User: The target is an isochorismatase from Bacillota.

Target sequence: MKRALMLIDIQNTFRDGSWGPRNNDSAEEQSARLLAYFRETKELVIHVNHISKSPESRFFHQGEGFDFQDMVRPLEGELVISKTVNSAFIGTKLKEYLDDNKVDTLIIAGLTTPHCVSTTTRMAGNYGFATYLVEDATAAFDLRDPKGNIIPAQTIHEISLATLHDEFATIVTTEAVINEEYSKEI

Starting binder: MKIKEVLKALGLEELLDKYNVEIYPKPYKAPNAPNEDYYQLSIIYEEKDGKDEYYMIYIKFVPKELVEQ

Reply: All structures and binding effects here are computed rather than measured, so they may be mistaken.

User: Would Glu46Lys, Tyr54Phe and Phe61Lys strengthen the binder's grip?

Reply: No, the predicted grip weakens. Originally, these strand residues form a salt bridge with target Lys53, rest against target Gly91 and Thr92, and touch target Glu76, respectively. The variant cannot be placed reliably. Putting lysine opposite Lys53 may hurt, but no substitution is isolated.

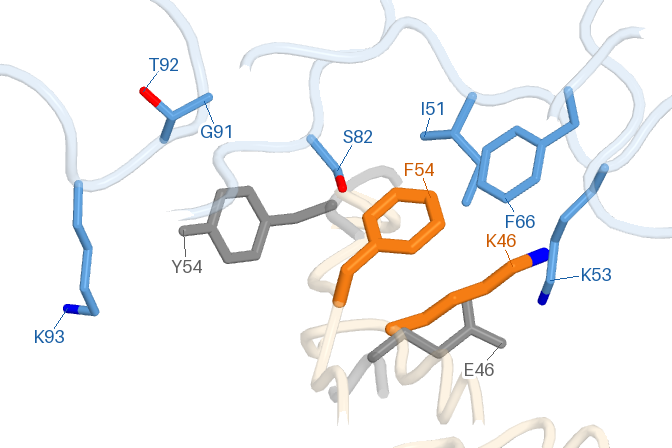
Tyr54Phe and Glu46Lys overlaid near target Lys53, Gly91 and Thr92, with old side chains gray, new ones orange and target residues blue. Dashes in these pictures mark polar contacts in a single prediction; the text counts only contacts that most of the models share.

User: Is Ile3Ala with Tyr54Gln and Lys60Ala an upgrade or a downgrade?

Reply: A predicted downgrade, with no dependable binding position. The binder's helical Ile3 has no steady contact to lose, so likelier causes are removing its Tyr54 ring or the charge that pairs its Lys60 with target Glu76.

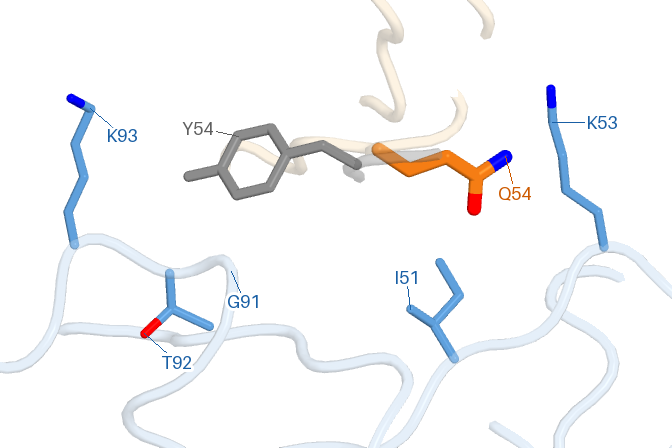
Tyr54Gln overlaid near target Gly91 and Thr92.

User: Could Tyr24Asp, Tyr55Phe and Phe61Arg weaken the interaction?

Reply: Yes, they likely weaken it. In the starting binder, Tyr24 on the first strand meets target His61 and Gln62, while Tyr55 on the third covers target Ile51, Lys53 and Thr84. The variant's placement is too uncertain to say which change matters.

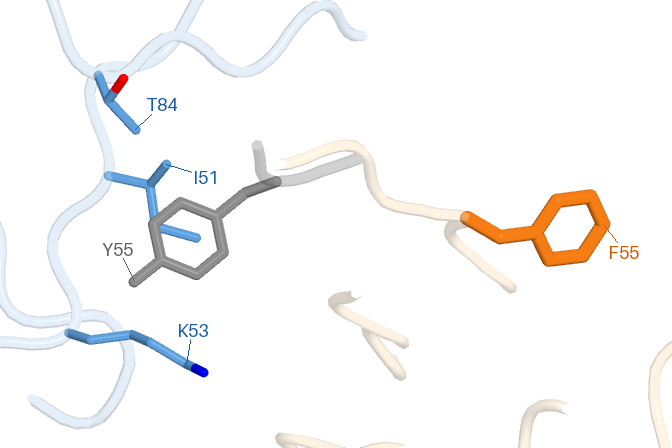
Tyr55Phe overlaid beside target Ile51, Lys53 and Thr84.

User: How do Ile23Val, Asp37Glu and Ile57Thr look for binding?

Reply: Very promising: predicted binding improves greatly, and all three are kept. On the binder's third strand, Ile57 lies against target Phe66, Val80 and Ser82. Threonine retains the Val80 contact and adds hydrogen bonds to target Asn49 and Ser82, including a backbone bond with Ser82. The binder also shifts: its Lys26 and Tyr28 gain hydrogen bonds to the target backbone, and its Glu22 replaces Glu46 as partner to target Lys53. Positions 23 and 37 make no steady contact, so threonine is the likeliest cause, though not a proven one.

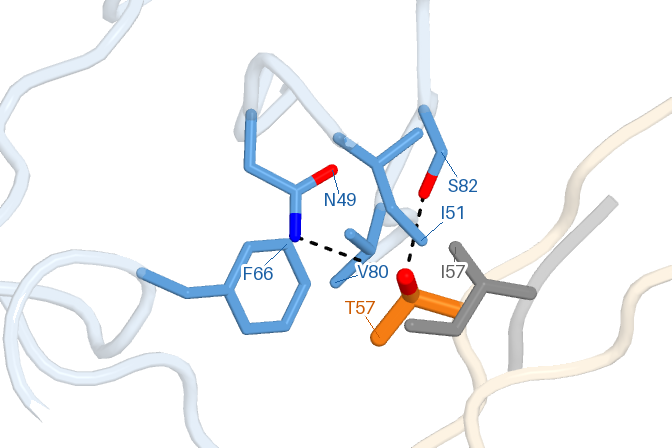
Ile57Thr among target Asn49, Val80 and Ser82.

User: Where does Glu46Lys with Phe61Lys land relative to the best design so far?

Reply: Above it in the predictions, so both carry forward. Neither old residue holds a steady contact in the shifted pose. The binder's Lys46 remains free, its Lys61 grazes the oppositely charged target Glu76, and its Pro31 gains contact with target Arg73. The contrast with the first step may arise because Glu46 now has no salt bridge to lose, or because Tyr54 is retained.

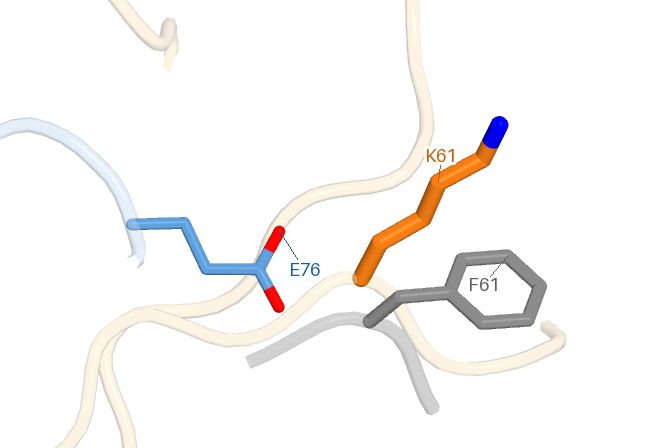
Phe61Lys near target Glu76.

User: Rate Ser42Tyr, Thr57His and Lys60Asn as a modification.

Reply: Very harmful, most likely, and no trustworthy pose emerges. The binder's second-strand Ser42 sits close to target Ile51, His61 and Phe66, where tyrosine may not fit. The other substitutions remove its hydrogen-bonding threonine and the charge facing target Glu76. Any could contribute.

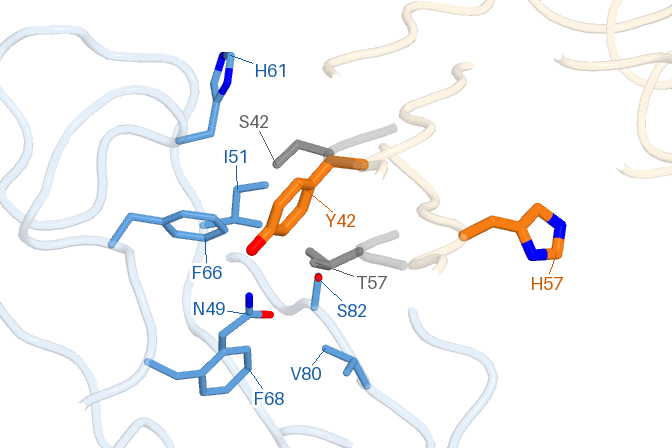
Ser42Tyr and Thr57His overlaid near target Asn49, His61, Phe66 and Ser82.

User: Would Asn32Asp strengthen the grip?

Reply: Yes, predicted binding strengthens, and the substitution stays. This binder loop residue goes from brushing target Leu75 to resting against it, while binder Glu53 gains contact with target Lys53. Aspartate has no evident charge partner, so it may help by settling the loop.

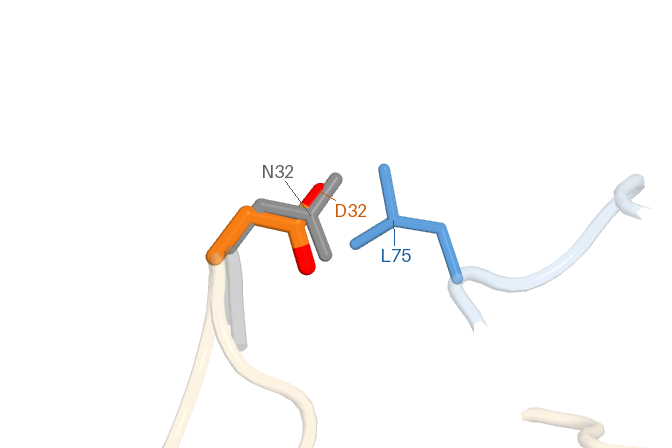
Asn32Asp beside target Leu75.

User: Are Tyr24Ser, Lys29Tyr and Tyr55Trp an upgrade or a downgrade?

Reply: A large predicted downgrade. The binder's Trp55 reaches more target surface, adding Ser52, His61 and Ser82, and its Tyr29 keeps the backbone hydrogen bond to target Arg73. However, its Ser24 only skims target His61, its loop leaves target Leu75, and its Thr57 loses target Asn49. Broader contact at one position apparently cannot offset these losses.

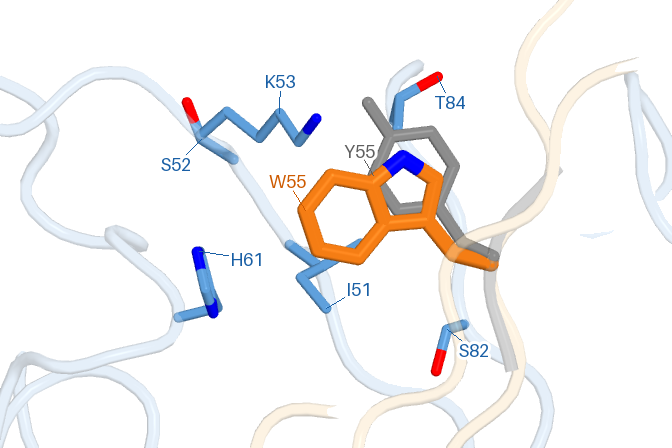
Tyr55Trp against target Ile51, Lys53, His61 and Thr84.

User: Could Tyr28Leu and Thr57Leu weaken the interaction?

Reply: Yes, they likely weaken it severely, leaving the binder's position unresolved. Both remove hydroxyls: binder Tyr28 bonds to the backbone of target Pro74, and binder Thr57 to target Asn49 and Ser82. Leucine's side chain can do neither job.

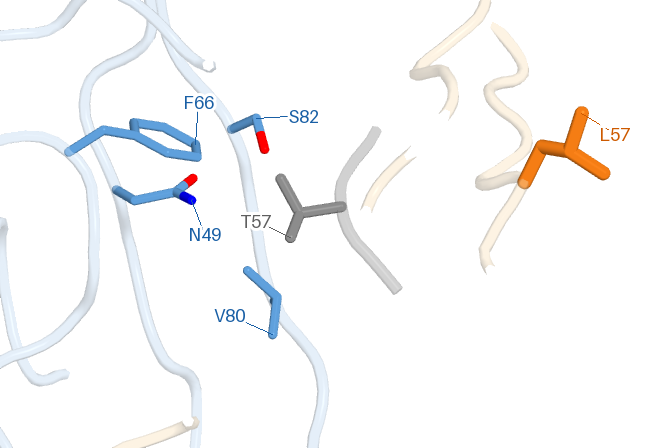
Thr57Leu overlaid near target Asn49, Val80 and Ser82.

User: How does Lys29Arg look for binding?

Reply: Unremarkable, with predicted binding about unchanged, so lysine stays. This binder loop position bonds to target Arg73 through the backbone either way. Arginine adds contact with Arg73 but brings like charges together, and the effects may cancel.

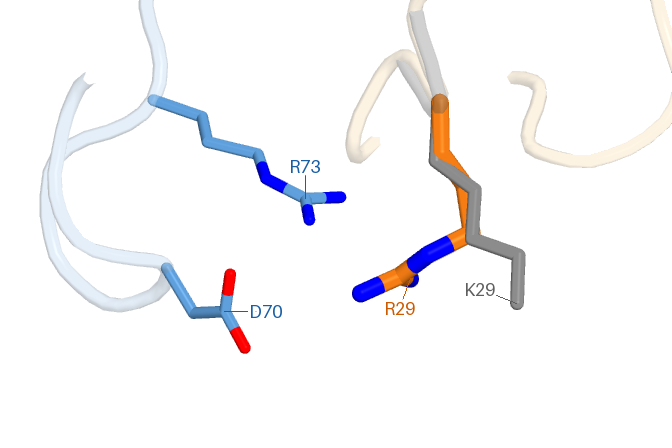
Lys29Arg near target Asp70 and Arg73.

User: Where does Thr57Gln land relative to the best design so far?

Reply: Far below it, by prediction. Glutamine touches target Phe66 and Val80 but loses the hydrogen bonds to target Asn49 and Ser82. Binder Gln40 also loses its bond to target Asp67. Polarity alone seems insufficient: the site appears to suit a short side chain with its hydroxyl near the strand.

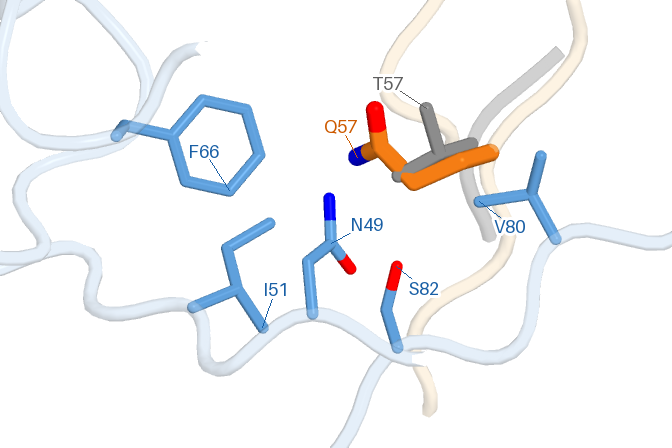
Thr57Gln among target Asn49, Phe66, Val80 and Ser82.

User: Rate Ala30Lys with Ser42Ala as a modification.

Reply: Very harmful, most likely. Binder position 30 only brushes target Arg73 before and after, and Ala42 settles against target His61. Yet the binder's Pro31 and Asp32 leave target Leu75. The loop may be displaced, though the local contacts do not explain why.

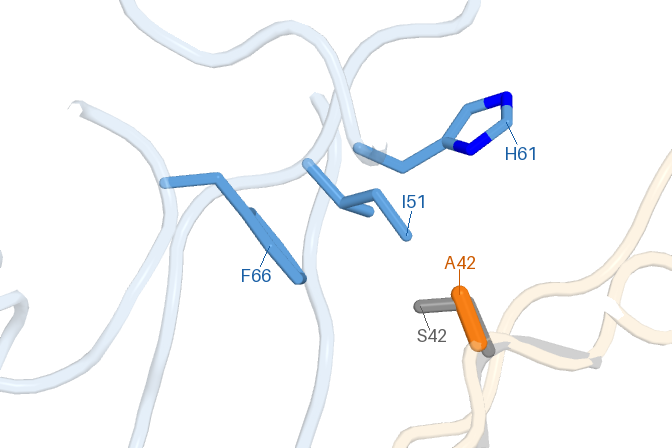
Ser42Ala near target Ile51, His61 and Phe66.

User: Would Tyr28Phe, Lys29Tyr and Ala30Gly strengthen the grip?

Reply: No, the predicted grip weakens sharply. All three loop positions still meet target Arg73, but phenylalanine cannot hydrogen-bond to target Pro74, and binder Pro31 loses both Arg73 and Leu75 on the target. The missing hydroxyl or glycine's flexibility could loosen the loop.

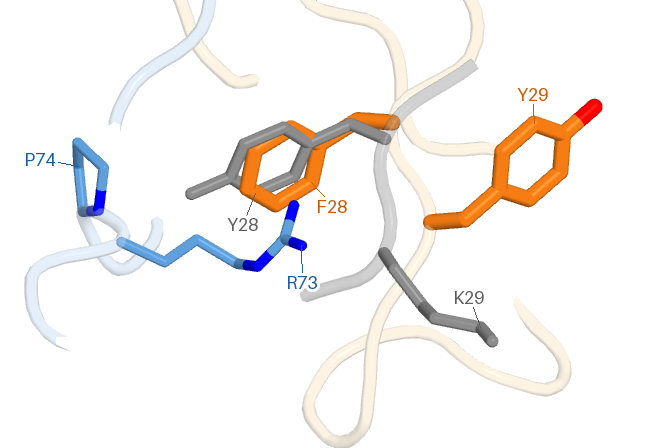
Tyr28Phe and Lys29Tyr beside target Arg73 and Pro74.

User: Is Tyr28Leu alone an upgrade or a downgrade?

Reply: A large predicted downgrade. Leucine makes only glancing contact with target Arg73 and no hydrogen bond to target Pro74. Binder Pro31 and Asp32 lose their contacts too, suggesting that tyrosine's ring and hydroxyl anchor the surrounding loop.

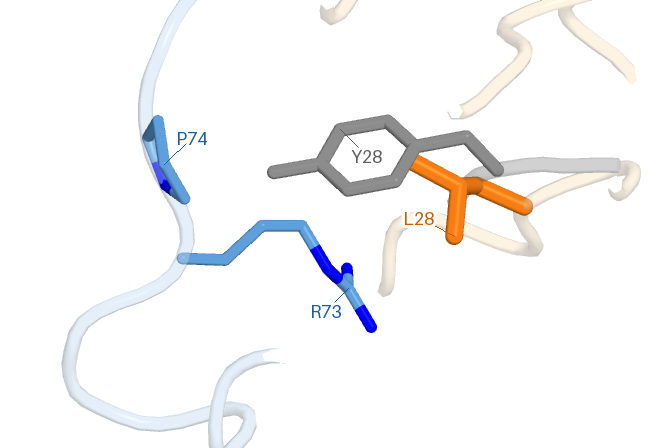
Tyr28Leu beside target Arg73 and Pro74.

User: Could Tyr38Lys weaken the interaction?

Reply: Yes, it likely does. On the binder's second strand, Tyr38 leans against target Glu76 and hydrogen-bonds to it. Lysine keeps contact and forms a salt bridge instead. Binder Lys60 already pairs with Glu76, so another flexible positive side chain may offer less than the ring.

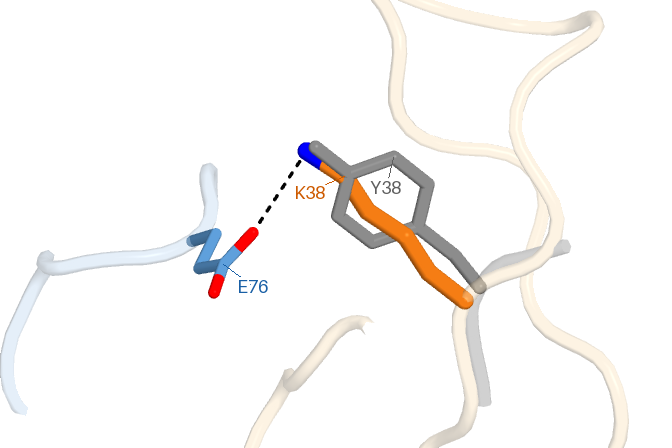
Tyr38Lys beside target Glu76.

User: How do Ser42Glu, Glu53Phe and Tyr55Asn look for binding?

Reply: Very poor; predicted binding falls steeply. The binder's Glu42 gains a hydrogen bond to target His61, but its third strand pays: Phe53 touches target Lys53 without the former salt bridge, and Asn55 gives up target Lys53 and Thr84 while reaching Ser82. Binder Lys26 and Gln40 also lose hydrogen bonds. The blame cannot be divided.

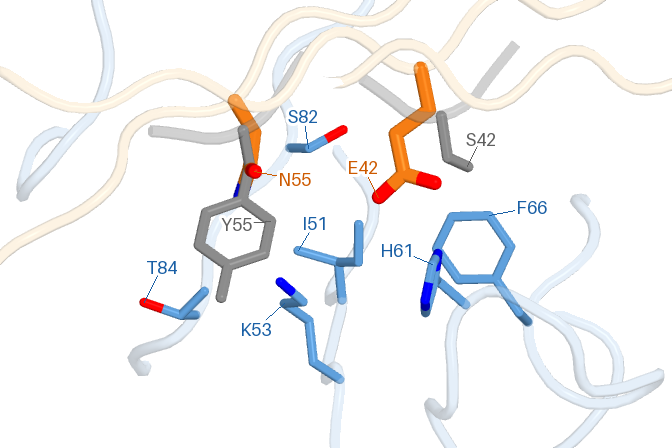
Tyr55Asn and Ser42Glu near target Ile51, Lys53, His61 and Ser82.

User: Where does Ile59Val land relative to the best design so far?

Reply: On par in the predictions, so isoleucine stays. It rests against target Glu76 from the binder's third strand, whereas the shorter valine lightly meets target Pro74 and Glu76. That contact seems to tolerate a little trimming.

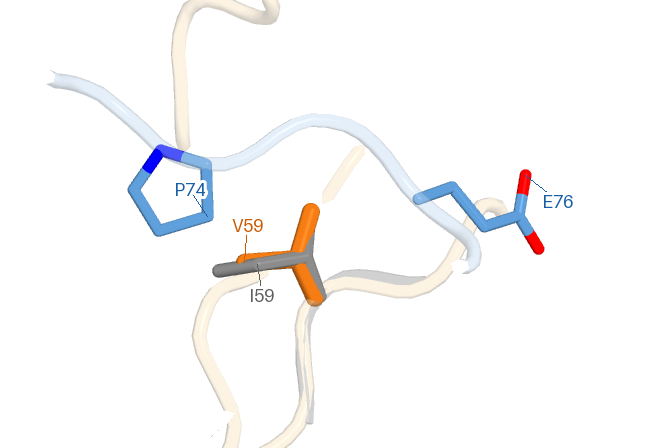
Ile59Val near target Pro74 and Glu76.

User: Rate Lys29Glu with Ile44Asp as a modification.

Reply: Very harmful, most likely, despite new salt bridges to target Arg73 and Lys53. On the binder's second strand, aspartate gives up isoleucine's close fit against target Lys53 and His61. Binder Asp32 also leaves target Leu75, and binder Gln40 loses target Asp67. The new charge pairs apparently do not repay those losses.

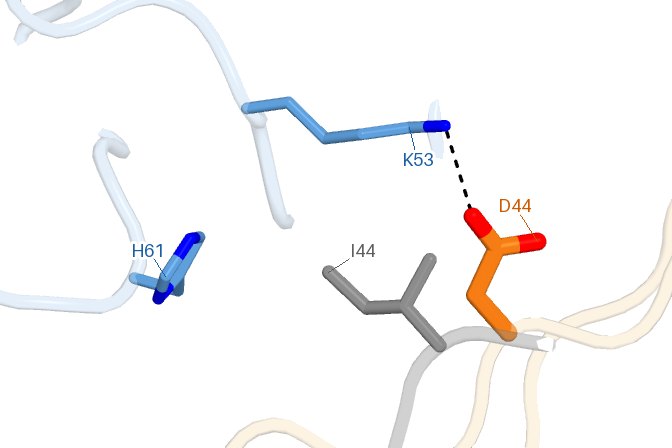
Ile44Asp near target Lys53 and His61.

User: Which design is best overall?

Reply: The one carrying Ile23Val, Asn32Asp, Asp37Glu, Glu46Lys, Ile57Thr and Phe61Lys. It is predicted to bind far better than the starting binder, with a confidently modelled interface.

Final binder: MKIKEVLKALGLEELLDKYNVEVYPKPYKAPDAPNEEYYQLSIIYKEKDGKDEYYMTYIKKVPKELVEQ

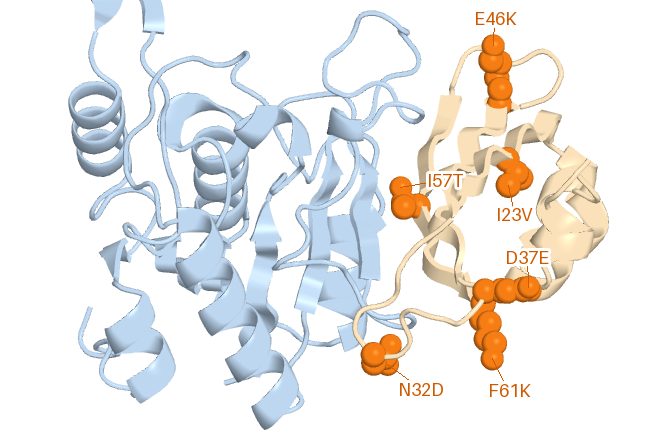
The final complex, with the target pale blue, the binder pale orange and substituted side chains as orange spheres.

User: What does this target want from a binder?

Reply: The predictions most clearly favor two binder residues with hydroxyls: compact Thr57, bonding to target Asn49 and Ser82 beside Val80, and aromatic Tyr28, lying against target Arg73 and bonding to the Pro74 backbone. They also favor Asp32 at target Leu75 and Tyr38 at target Glu76.

With less certainty, they favor keeping binder Tyr24, Ile44 and Tyr55 against the target's Ile51, Lys53 and His61 patch, and a small residue at binder position 42. Binder Lys26, Glu53 and Lys60 supply charges opposite target Asp67, Lys53 and Glu76, respectively, and binder Gln40 hydrogen-bonds to Asp67. Arginine at binder position 29 and valine at 59 appear tolerated.

The predictions disfavor longer side chains at 57, removing the tyrosine at 28, pulling the binder's loop off target Leu75, and trading a well-seated ring or hydrophobic side chain for a salt bridge.